Nanobody variants against a Roadblock/LAMTOR2 domain protein

The target was a Roadblock/LAMTOR2 domain-containing protein from Archaeoglobales.

Target sequence: MLSRIYQILSILDDPSLIFIGVFRIDGDPILVRCKDKIILLKIVDWLDGHIKASLDMIVAEELGEIGTKFKDLFVRLVPLSKTLVLVMIANEEMSLYKFEMDISSLRSALS

Starting nanobody, numbered sequentially along the chain: QVQLVESGGGLVQAGGSLRLSCAASGFTGDIIRSGWYRQAPGKEREFVAAITTYGGSTYYADSVKGRFTISRDNAKNTVYLQMNSLKPEDTAVYYCAVLADPDSDTVEAIMYWGQGTQVTVSS

Predicted starting complex, target first:
Amino acid sequence: MLSRIYQILSILDDPSLIFIGVFRIDGDPILVRCKDKIILLKIVDWLDGHIKASLDMIVAEELGEIGTKFKDLFVRLVPLSKTLVLVMIANEEMSLYKFEMDISSLRSALS
Amino acid sequence: QVQLVESGGGLVQAGGSLRLSCAASGFTGDIIRSGWYRQAPGKEREFVAAITTYGGSTYYADSVKGRFTISRDNAKNTVYLQMNSLKPEDTAVYYCAVLADPDSDTVEAIMYWGQGTQVTVSS
Repeated sequence: MLSRIYQILSILDDPSLIFIGVFRIDGDPILVRCKDKIILLKIVDWLDGHIKASLDMIVAEELGEIGTKFKDLFVRLVPLSKTLVLVMIANEEMSLYKFEMDISSLRSALS
Repeated sequence: QVQLVESGGGLVQAGGSLRLSCAASGFTGDIIRSGWYRQAPGKEREFVAAITTYGGSTYYADSVKGRFTISRDNAKNTVYLQMNSLKPEDTAVYYCAVLADPDSDTVEAIMYWGQGTQVTVSS
């Protein structure tokens, strides 16, 4: 399982992303990666206060994703499977949408 | 070698209190977030509480708000769960979990799990 999570993050390893992580759909982090340790600490603190409500909405409404902001950063939450969600954060909103074919492939592989 | 060691579990009567401890050792990188989870027999593991290193913010499951308190001792690298007003439905194996950087040179963090400690609340 963990090696598969590392593979997911390596596919999405792009300098335009500040933060990328794989979480369980109930909000538990599995593996996260960030450009900088100070930013990593701040993002994880913010996510704990916000991620569970967003994921509950995704599950209850069967949403394909949720987008939001944290200060000047753009946040995208993308279900990959029934149990896994991808969290992506960037300075520019369009940077979060460069990976649509990769996400589609990951969804197929994890289904 | 990374280790998380839980202690403080046991048998207690309803209305009683217990304090769980989780000692973290062997981490060369930073601890980002510490938390407690629980699993009753035949049920899925559920989130109980978390505390983040940045800001010291605390988060709780609705079922335990007002009864449980998570805290940290940074000097001892230990996280605590104070459980008050215990109910039979709190009976479970309690797991410590820590999101931590596996070494000081990485910008990654991974979730590490303890072995669990049994809490049993009798009526």

All structures and binding outcomes here were computed, not measured.

1. The first variant was I32V+R33K+T52Y+Y54R. In the binder's CDR1, Ile32 touched target Leu40, Leu41 and Val44, and Arg33 formed a salt bridge with target Asp48. In CDR2, Thr52 hydrogen-bonded to target Asp45, and Tyr54 lay against target Leu41, Lys42 and Asp45. Placed in the starting design, these substitutions shifted predicted binding very unfavorably. No reliable pose emerged, leaving the cause unresolved.

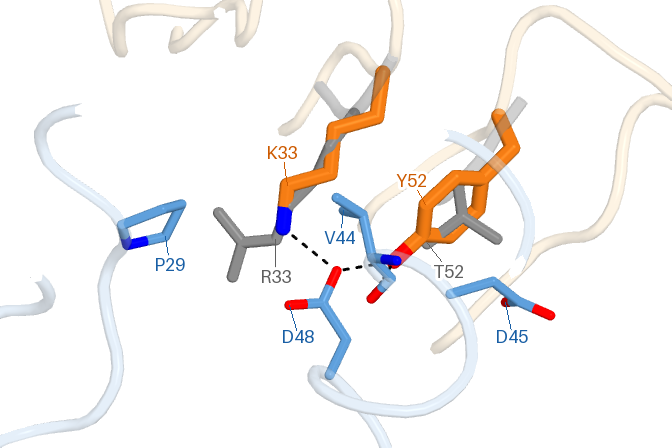
R33K+T52Y near target Pro29, Val44, Asp45 and Asp48, with old side chains gray, new ones orange and target residues blue. Dashes in these pictures mark polar contacts in a single prediction; the text goes by what most predictions agree on, which may be fewer bonds.

2. Y54D+S57L replaced the same CDR2 tyrosine and a serine hydrogen-bonded to target Asp45. The prediction flagged it as probably much looser than the current lead, still the starting design. Binder Asp54 touched only target Leu41, and binder positions 52 and 57 lost their hydrogen bonds. Removing a donor and adding negative charge probably suited this acidic stretch of helix poorly.

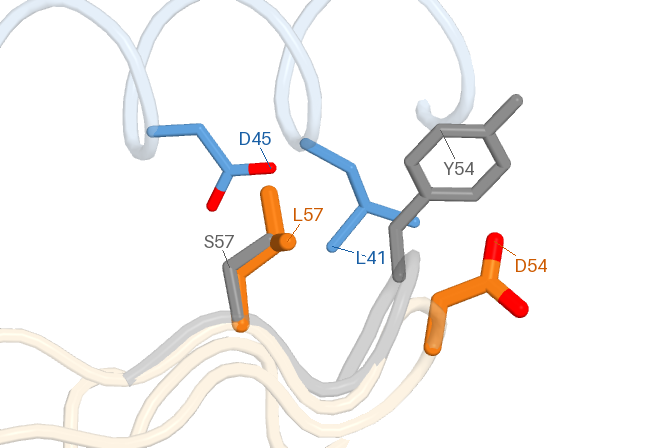
Y54D+S57L near target Leu41 and Asp45, with the old binder laid onto the new pose.

3. T52I+Y59E+D103E+A109G altered two CDR2 residues hydrogen-bonded to target Asp45. In CDR3, Asp103 grazed target Lys37, and Ala109 paired backbones with target Val32. Under this variant, interaction was predicted to be disfavored. Binder Gly109 kept the pairing, but Ile52 and Glu59 lost the CDR2 bonds. Those losses, and placing glutamate against target Asp48, may have been responsible.

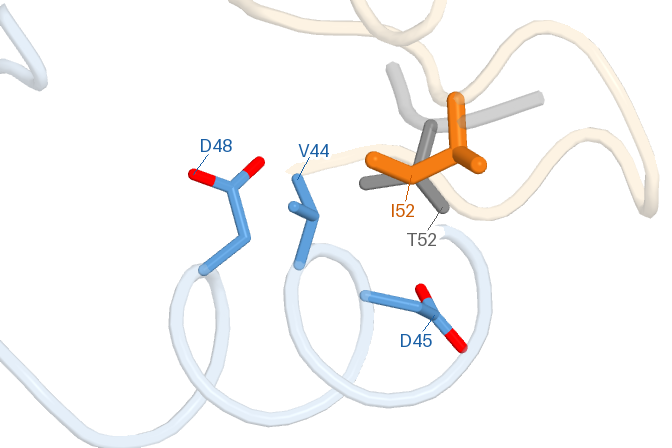
T52I beside target Val44, Asp45 and Asp48.

4. M111S changed a CDR3 methionine that rested on target Pro29 and paired backbones with target Ile30. Placed in the current lead, it shifted predicted binding favorably and was carried forward. Serine kept the pairing and added hydrogen bonds to target Asp28 and the Pro29 backbone, suggesting that a small hydroxyl suited this loop. In the binder framework, Arg45 gained a salt bridge to target Asp26, while Tyr37 lost its bond to target Asp28.

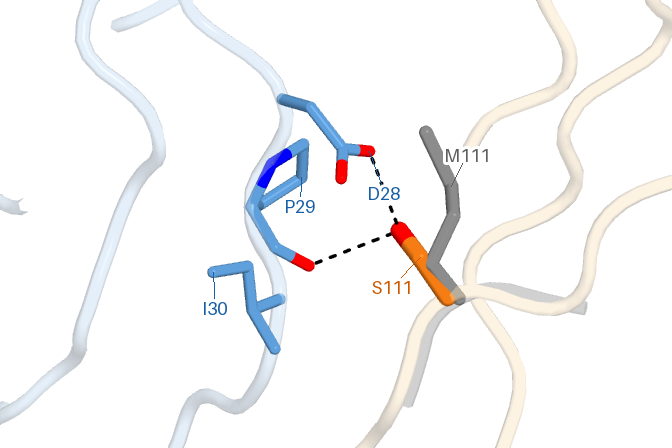
M111S beside target Asp28, Pro29 and Ile30.

5. D30G+S57R+Y59D+L99F spanned all three CDRs. Binder Asp30 grazed target Lys37, binder Ser57 and Tyr59 bonded to target Asp45, and binder Leu99 sat against target Pro29, Val32 and Val44. The prediction flagged the variant as probably looser than the current lead. The new Arg57 and Asp59 formed salt bridges with target Asp45 and Lys52, respectively. These apparently failed to offset other losses: binder Phe99 missed target Val44, and binder Ser111 released target Asp28.

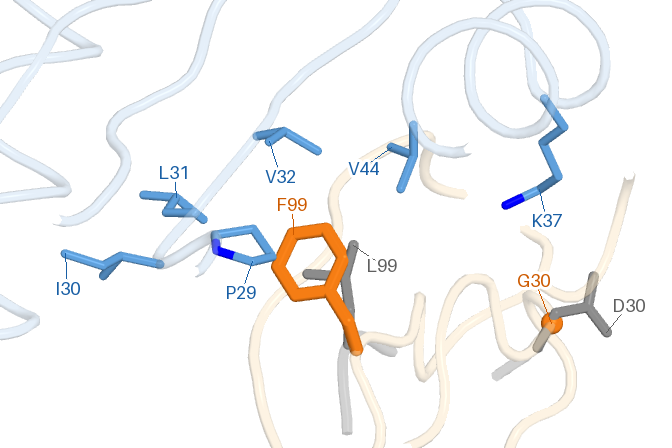
D30G+L99F with target Pro29, Leu31, Val32, Lys37 and Val44.

6. D30S+V107T changed the CDR1 aspartate near target Lys37 and a CDR3 valine that touched target Cys34 and paired with its backbone. Under this variant, predicted interaction was essentially unaffected, and the lead stood. Threonine kept the pairing, added another bond to that backbone and reached target Lys35. The extra contacts brought no evident benefit.

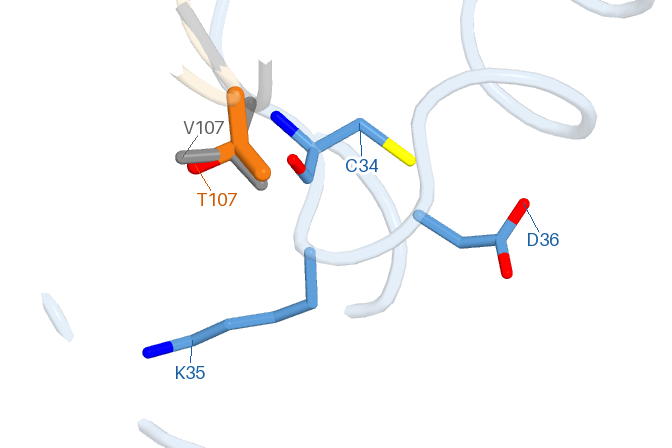
V107T beside target Cys34, Lys35 and Asp36.

7. V107T+I110R combined that threonine with replacement of a CDR3 isoleucine touching target Leu2 and Leu31. Added to the current lead, the pair shifted computed binding favorably, and both were kept. Binder Thr107 held the backbone pairing and touched target Lys35, while binder Arg110 touched only target Leu2. The neutral result in variant 6 pointed toward the arginine, but it was not tested alone, and the contacts did not explain the gain.

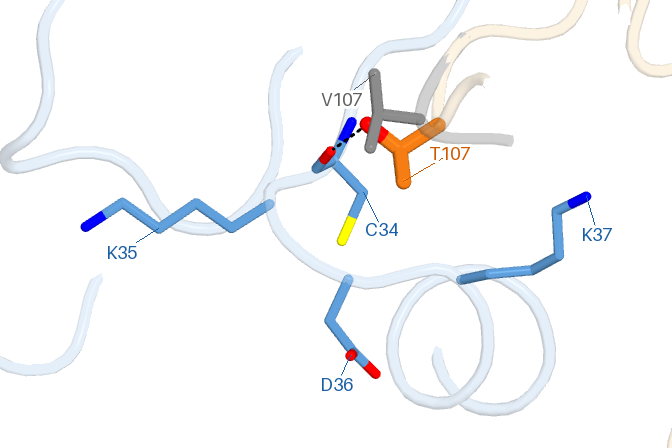
V107T with target Cys34, Lys35, Asp36 and Lys37.

8. In S34D+T53A+D101L+E108I, the first two positions, in CDR1 and CDR2, had no stable target contact. In CDR3, Asp101 and Glu108 formed salt bridges with target Lys37 and Arg33, respectively. Under this variant, interaction was predicted to be favored, and it became the current lead. Binder Leu101 lay against target Lys37 and Leu40, and binder Ile108 against target Tyr6, Leu9 and Arg33. Burying nonpolar surface plausibly outweighed the two salt bridges, although no substitution was isolated.

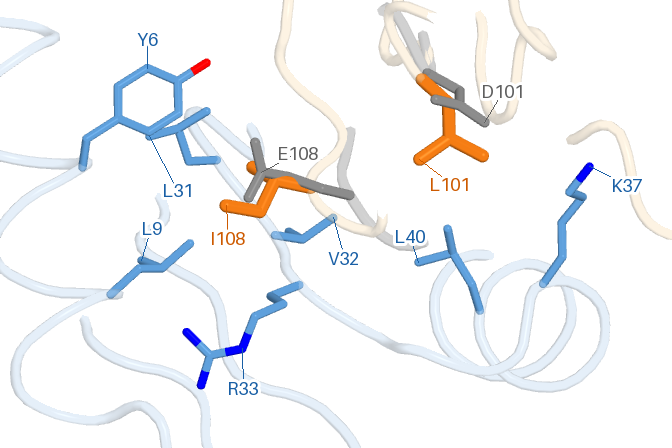
D101L+E108I among target Tyr6, Leu9, Arg33, Lys37 and Leu40.

9. D30Y+L99I replaced the CDR1 aspartate, now salt-bridged to target Lys37, and the CDR3 leucine on target Pro29, Val32 and Val44. In the current lead, the pair shifted predicted binding very unfavorably. Tyrosine touched the lysine without pairing charges, and isoleucine reached only the proline. The lost bridge and a poorer fit of the beta-branched side chain may both have mattered.

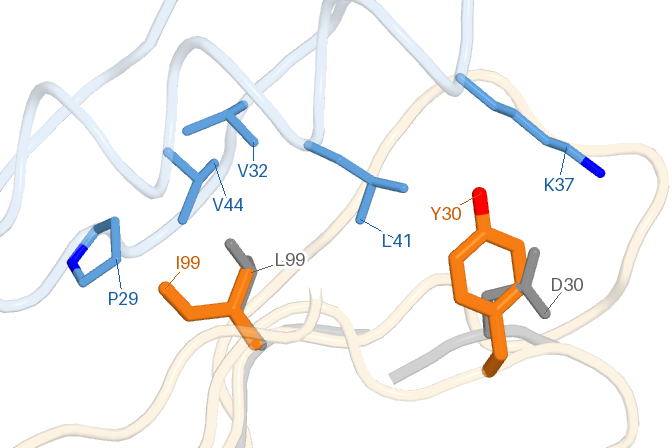
D30Y+L99I with target Pro29, Val32, Lys37, Leu41 and Val44.

10. D30G+R33Y+Y54G+R110N changed the CDR1 partners of target Lys37 and Asp48, the CDR2 ring on target Leu41, and the CDR3 arginine on target Leu2 and Leu31. The prediction flagged it as probably far looser than the current lead. The complex could not be modelled confidently, so blaming the removed charges or aromatic packing remained conjecture.

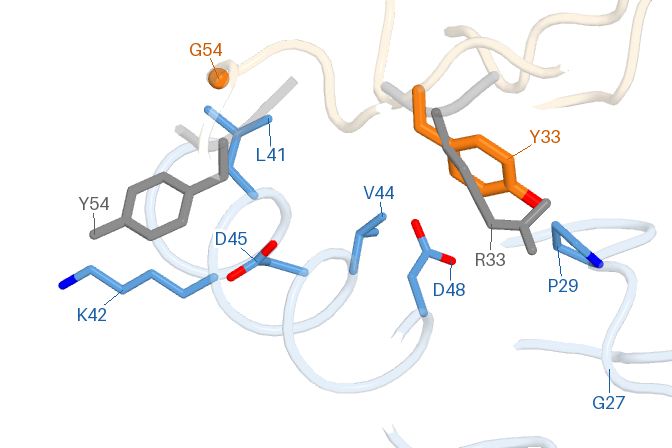
R33Y+Y54G near target Pro29, Leu41, Lys42, Asp45 and Asp48.

11. I32M+Y54F+I108Y+S111R altered two binder residues on target Leu41, the isoleucine on target Tyr6 and Leu9, and the serine bonded to target Asp28 and Pro29. Under this variant, interaction was predicted to be strongly disfavored. Both new rings retained the earlier contacts, but binder Met32 missed target Val44, and binder Arg111 traded the serine's side-chain bonds for a salt bridge to target Asp28. The longer chains at these two sites possibly fitted less well.

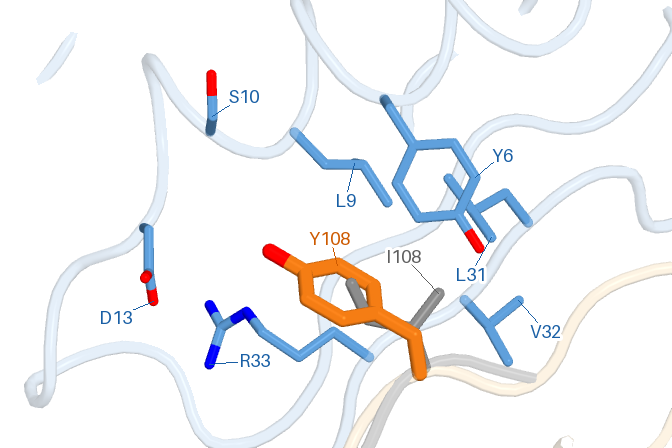
I108Y among target Tyr6, Leu9, Leu31 and Arg33.

12. Y54F+S57R+L99Y+A109S changed two CDR2 neighbors of target Asp45 and two CDR3 neighbors of target Val32. Placed in the current lead, the set shifted computed binding very unfavorably. Most contacts survived, and binder Arg57 formed a salt bridge with target Asp45, but binder Phe54 missed target Lys42. Adding bulk and a hydroxyl at the nonpolar site around binder position 99 may have hurt, though the contacts gave no clear explanation.

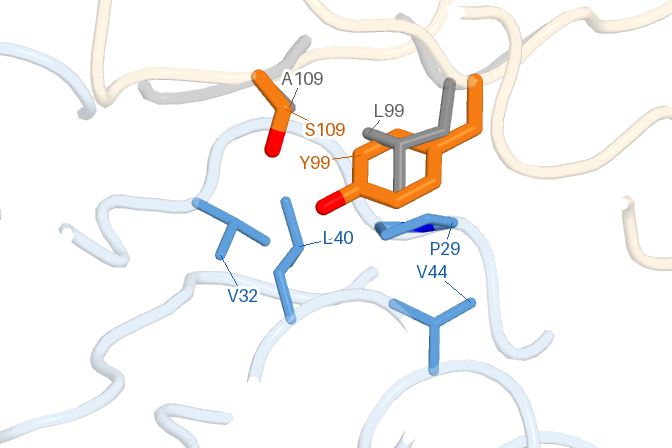
L99Y+A109S with target Pro29, Val32, Leu40 and Val44.

13. Y59K+S111A replaced the CDR2 tyrosine bonded twice to target Asp45 and the CDR3 serine bonded to target Asp28 and Pro29. The prediction flagged it as probably much looser than the current lead. Lysine still touched target Asp48 and Gly49, and alanine still paired with target Ile30. The hydrogen bonds from both hydroxyls were gone, however, which was the likely cost.

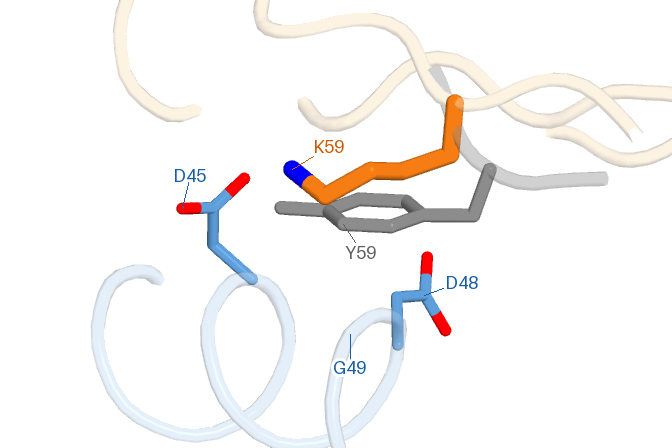
Y59K beside target Asp45, Asp48 and Gly49.

14. T107S removed a methyl group from the CDR3 residue that paired with target Cys34 and touched target Lys35. Under this variant, interaction was expected to be about unchanged, and threonine stayed. Serine made the same contacts, suggesting that this position worked mainly through its backbone.

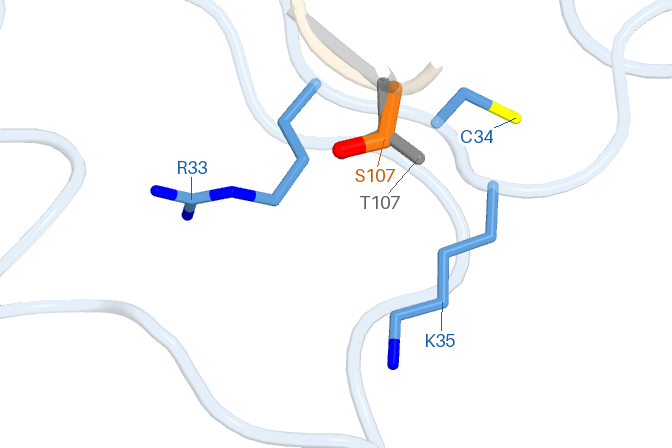
T107S beside target Arg33, Cys34 and Lys35.

15. T52R+Y54D+L99F+I108F changed two CDR2 residues on target Asp45, plus the CDR3 residues on target Val44 and Leu9. Introduced into the current lead, it shifted predicted binding very unfavorably. Both phenylalanines preserved the packing, and binder Arg52 formed a salt bridge with target Asp45, but binder Asp54 made no lasting contact. As in variant 2, exchanging that ring for an acid probably contributed.

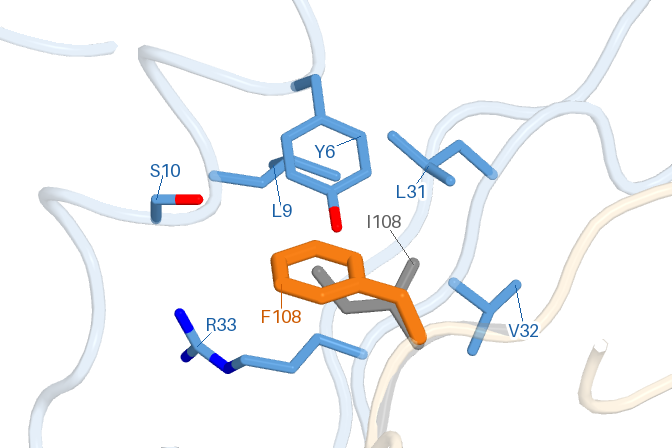
I108F among target Tyr6, Leu9, Ser10, Leu31 and Arg33.

16. D30L+I32V changed the CDR1 partner of target Lys37 and the isoleucine on target Leu40, Leu41 and Val44. The prediction flagged it as probably far looser than the current lead. No dependable pose was obtained; losing a charge pair while shortening a hydrophobic side chain was one possible cause.

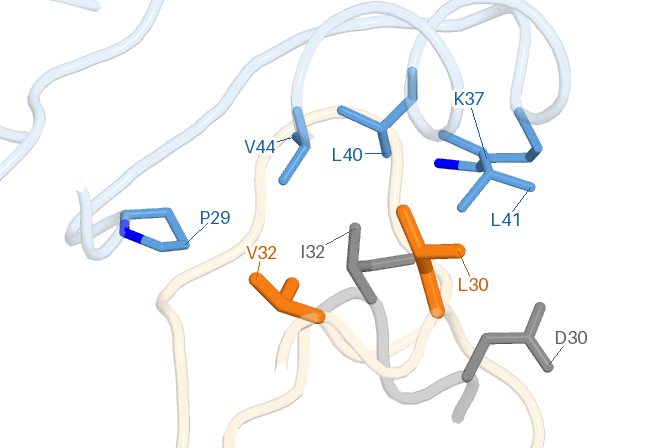
D30L+I32V near target Lys37, Leu40, Leu41 and Val44.

17. R33F+A50V+Y59S+I108L altered three binder residues around target Asp48, of which Ala50 in CDR2 only brushed it, and the CDR3 isoleucine on target Tyr6 and Leu9. Under this variant, interaction was predicted to be strongly disfavored. The binder could not be placed reliably. Both earlier replacements of binder Arg33 had ended likewise, suggesting that its salt bridge mattered.

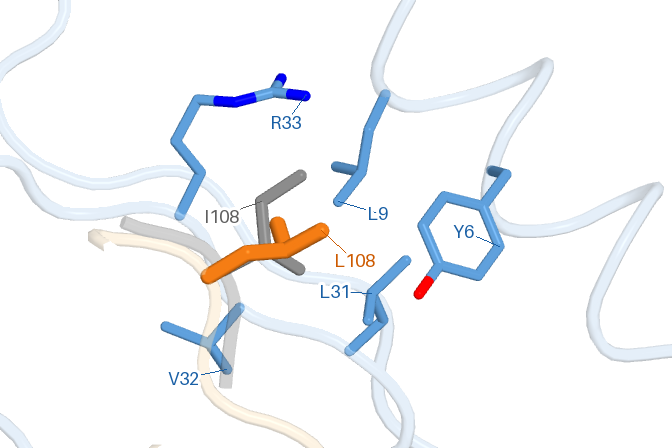
I108L near target Tyr6, Leu9, Leu31 and Arg33.

The best design was variant 8, carrying S34D+T53A+D101L+V107T+E108I+I110R+M111S. Its interface was modelled confidently, and its predicted binding was far better than that of the starting nanobody.

Final sequence: QVQLVESGGGLVQAGGSLRLSCAASGFTGDIIRDGWYRQAPGKEREFVAAITAYGGSTYYADSVKGRFTISRDNAKNTVYLQMNSLKPEDTAVYYCAVLALPDSDTTIARSYWGQGTQVTVSS

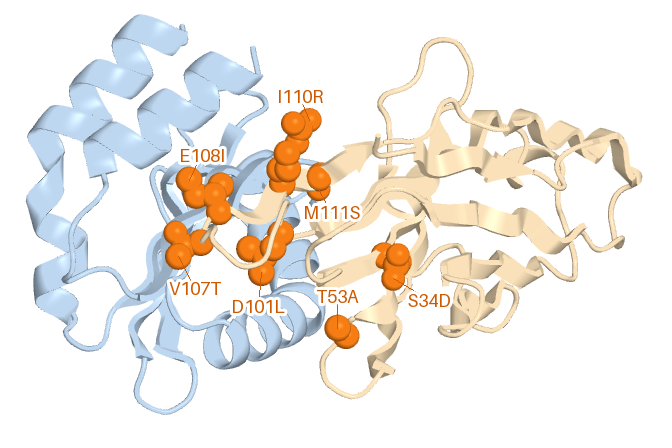
The final complex, with the target pale blue, the binder pale orange and side chains differing from the start as orange spheres.

The predictions favored a binder whose CDR3 backbone, at positions 107, 109 and 111, paired with target Cys34, Val32 and Ile30. Binder position 107 accepted threonine or serine, while 111 did best with serine's small hydroxyl, the only gain traced to a single substitution. Aliphatic side chains at binder Ile32, Leu99, Leu101 and Ile108 covered nonpolar patches, and binder Arg110 accompanied an unexplained gain. Around target Asp45, the preferred arrangement was hydroxyl donors from binder Thr52, Ser57 and Tyr59 beside the ring of Tyr54. Binder Asp30 and Arg33 supplied charge partners for target Lys37 and Asp48.

The predictions argued against replacing binder Arg33, reshaping binder Ile32 or Leu99, putting acids at binder positions 54 or 59, or trading CDR2 hydroxyls for arginine, even where a salt bridge formed. Each of these cautions rested on variants with several substitutions.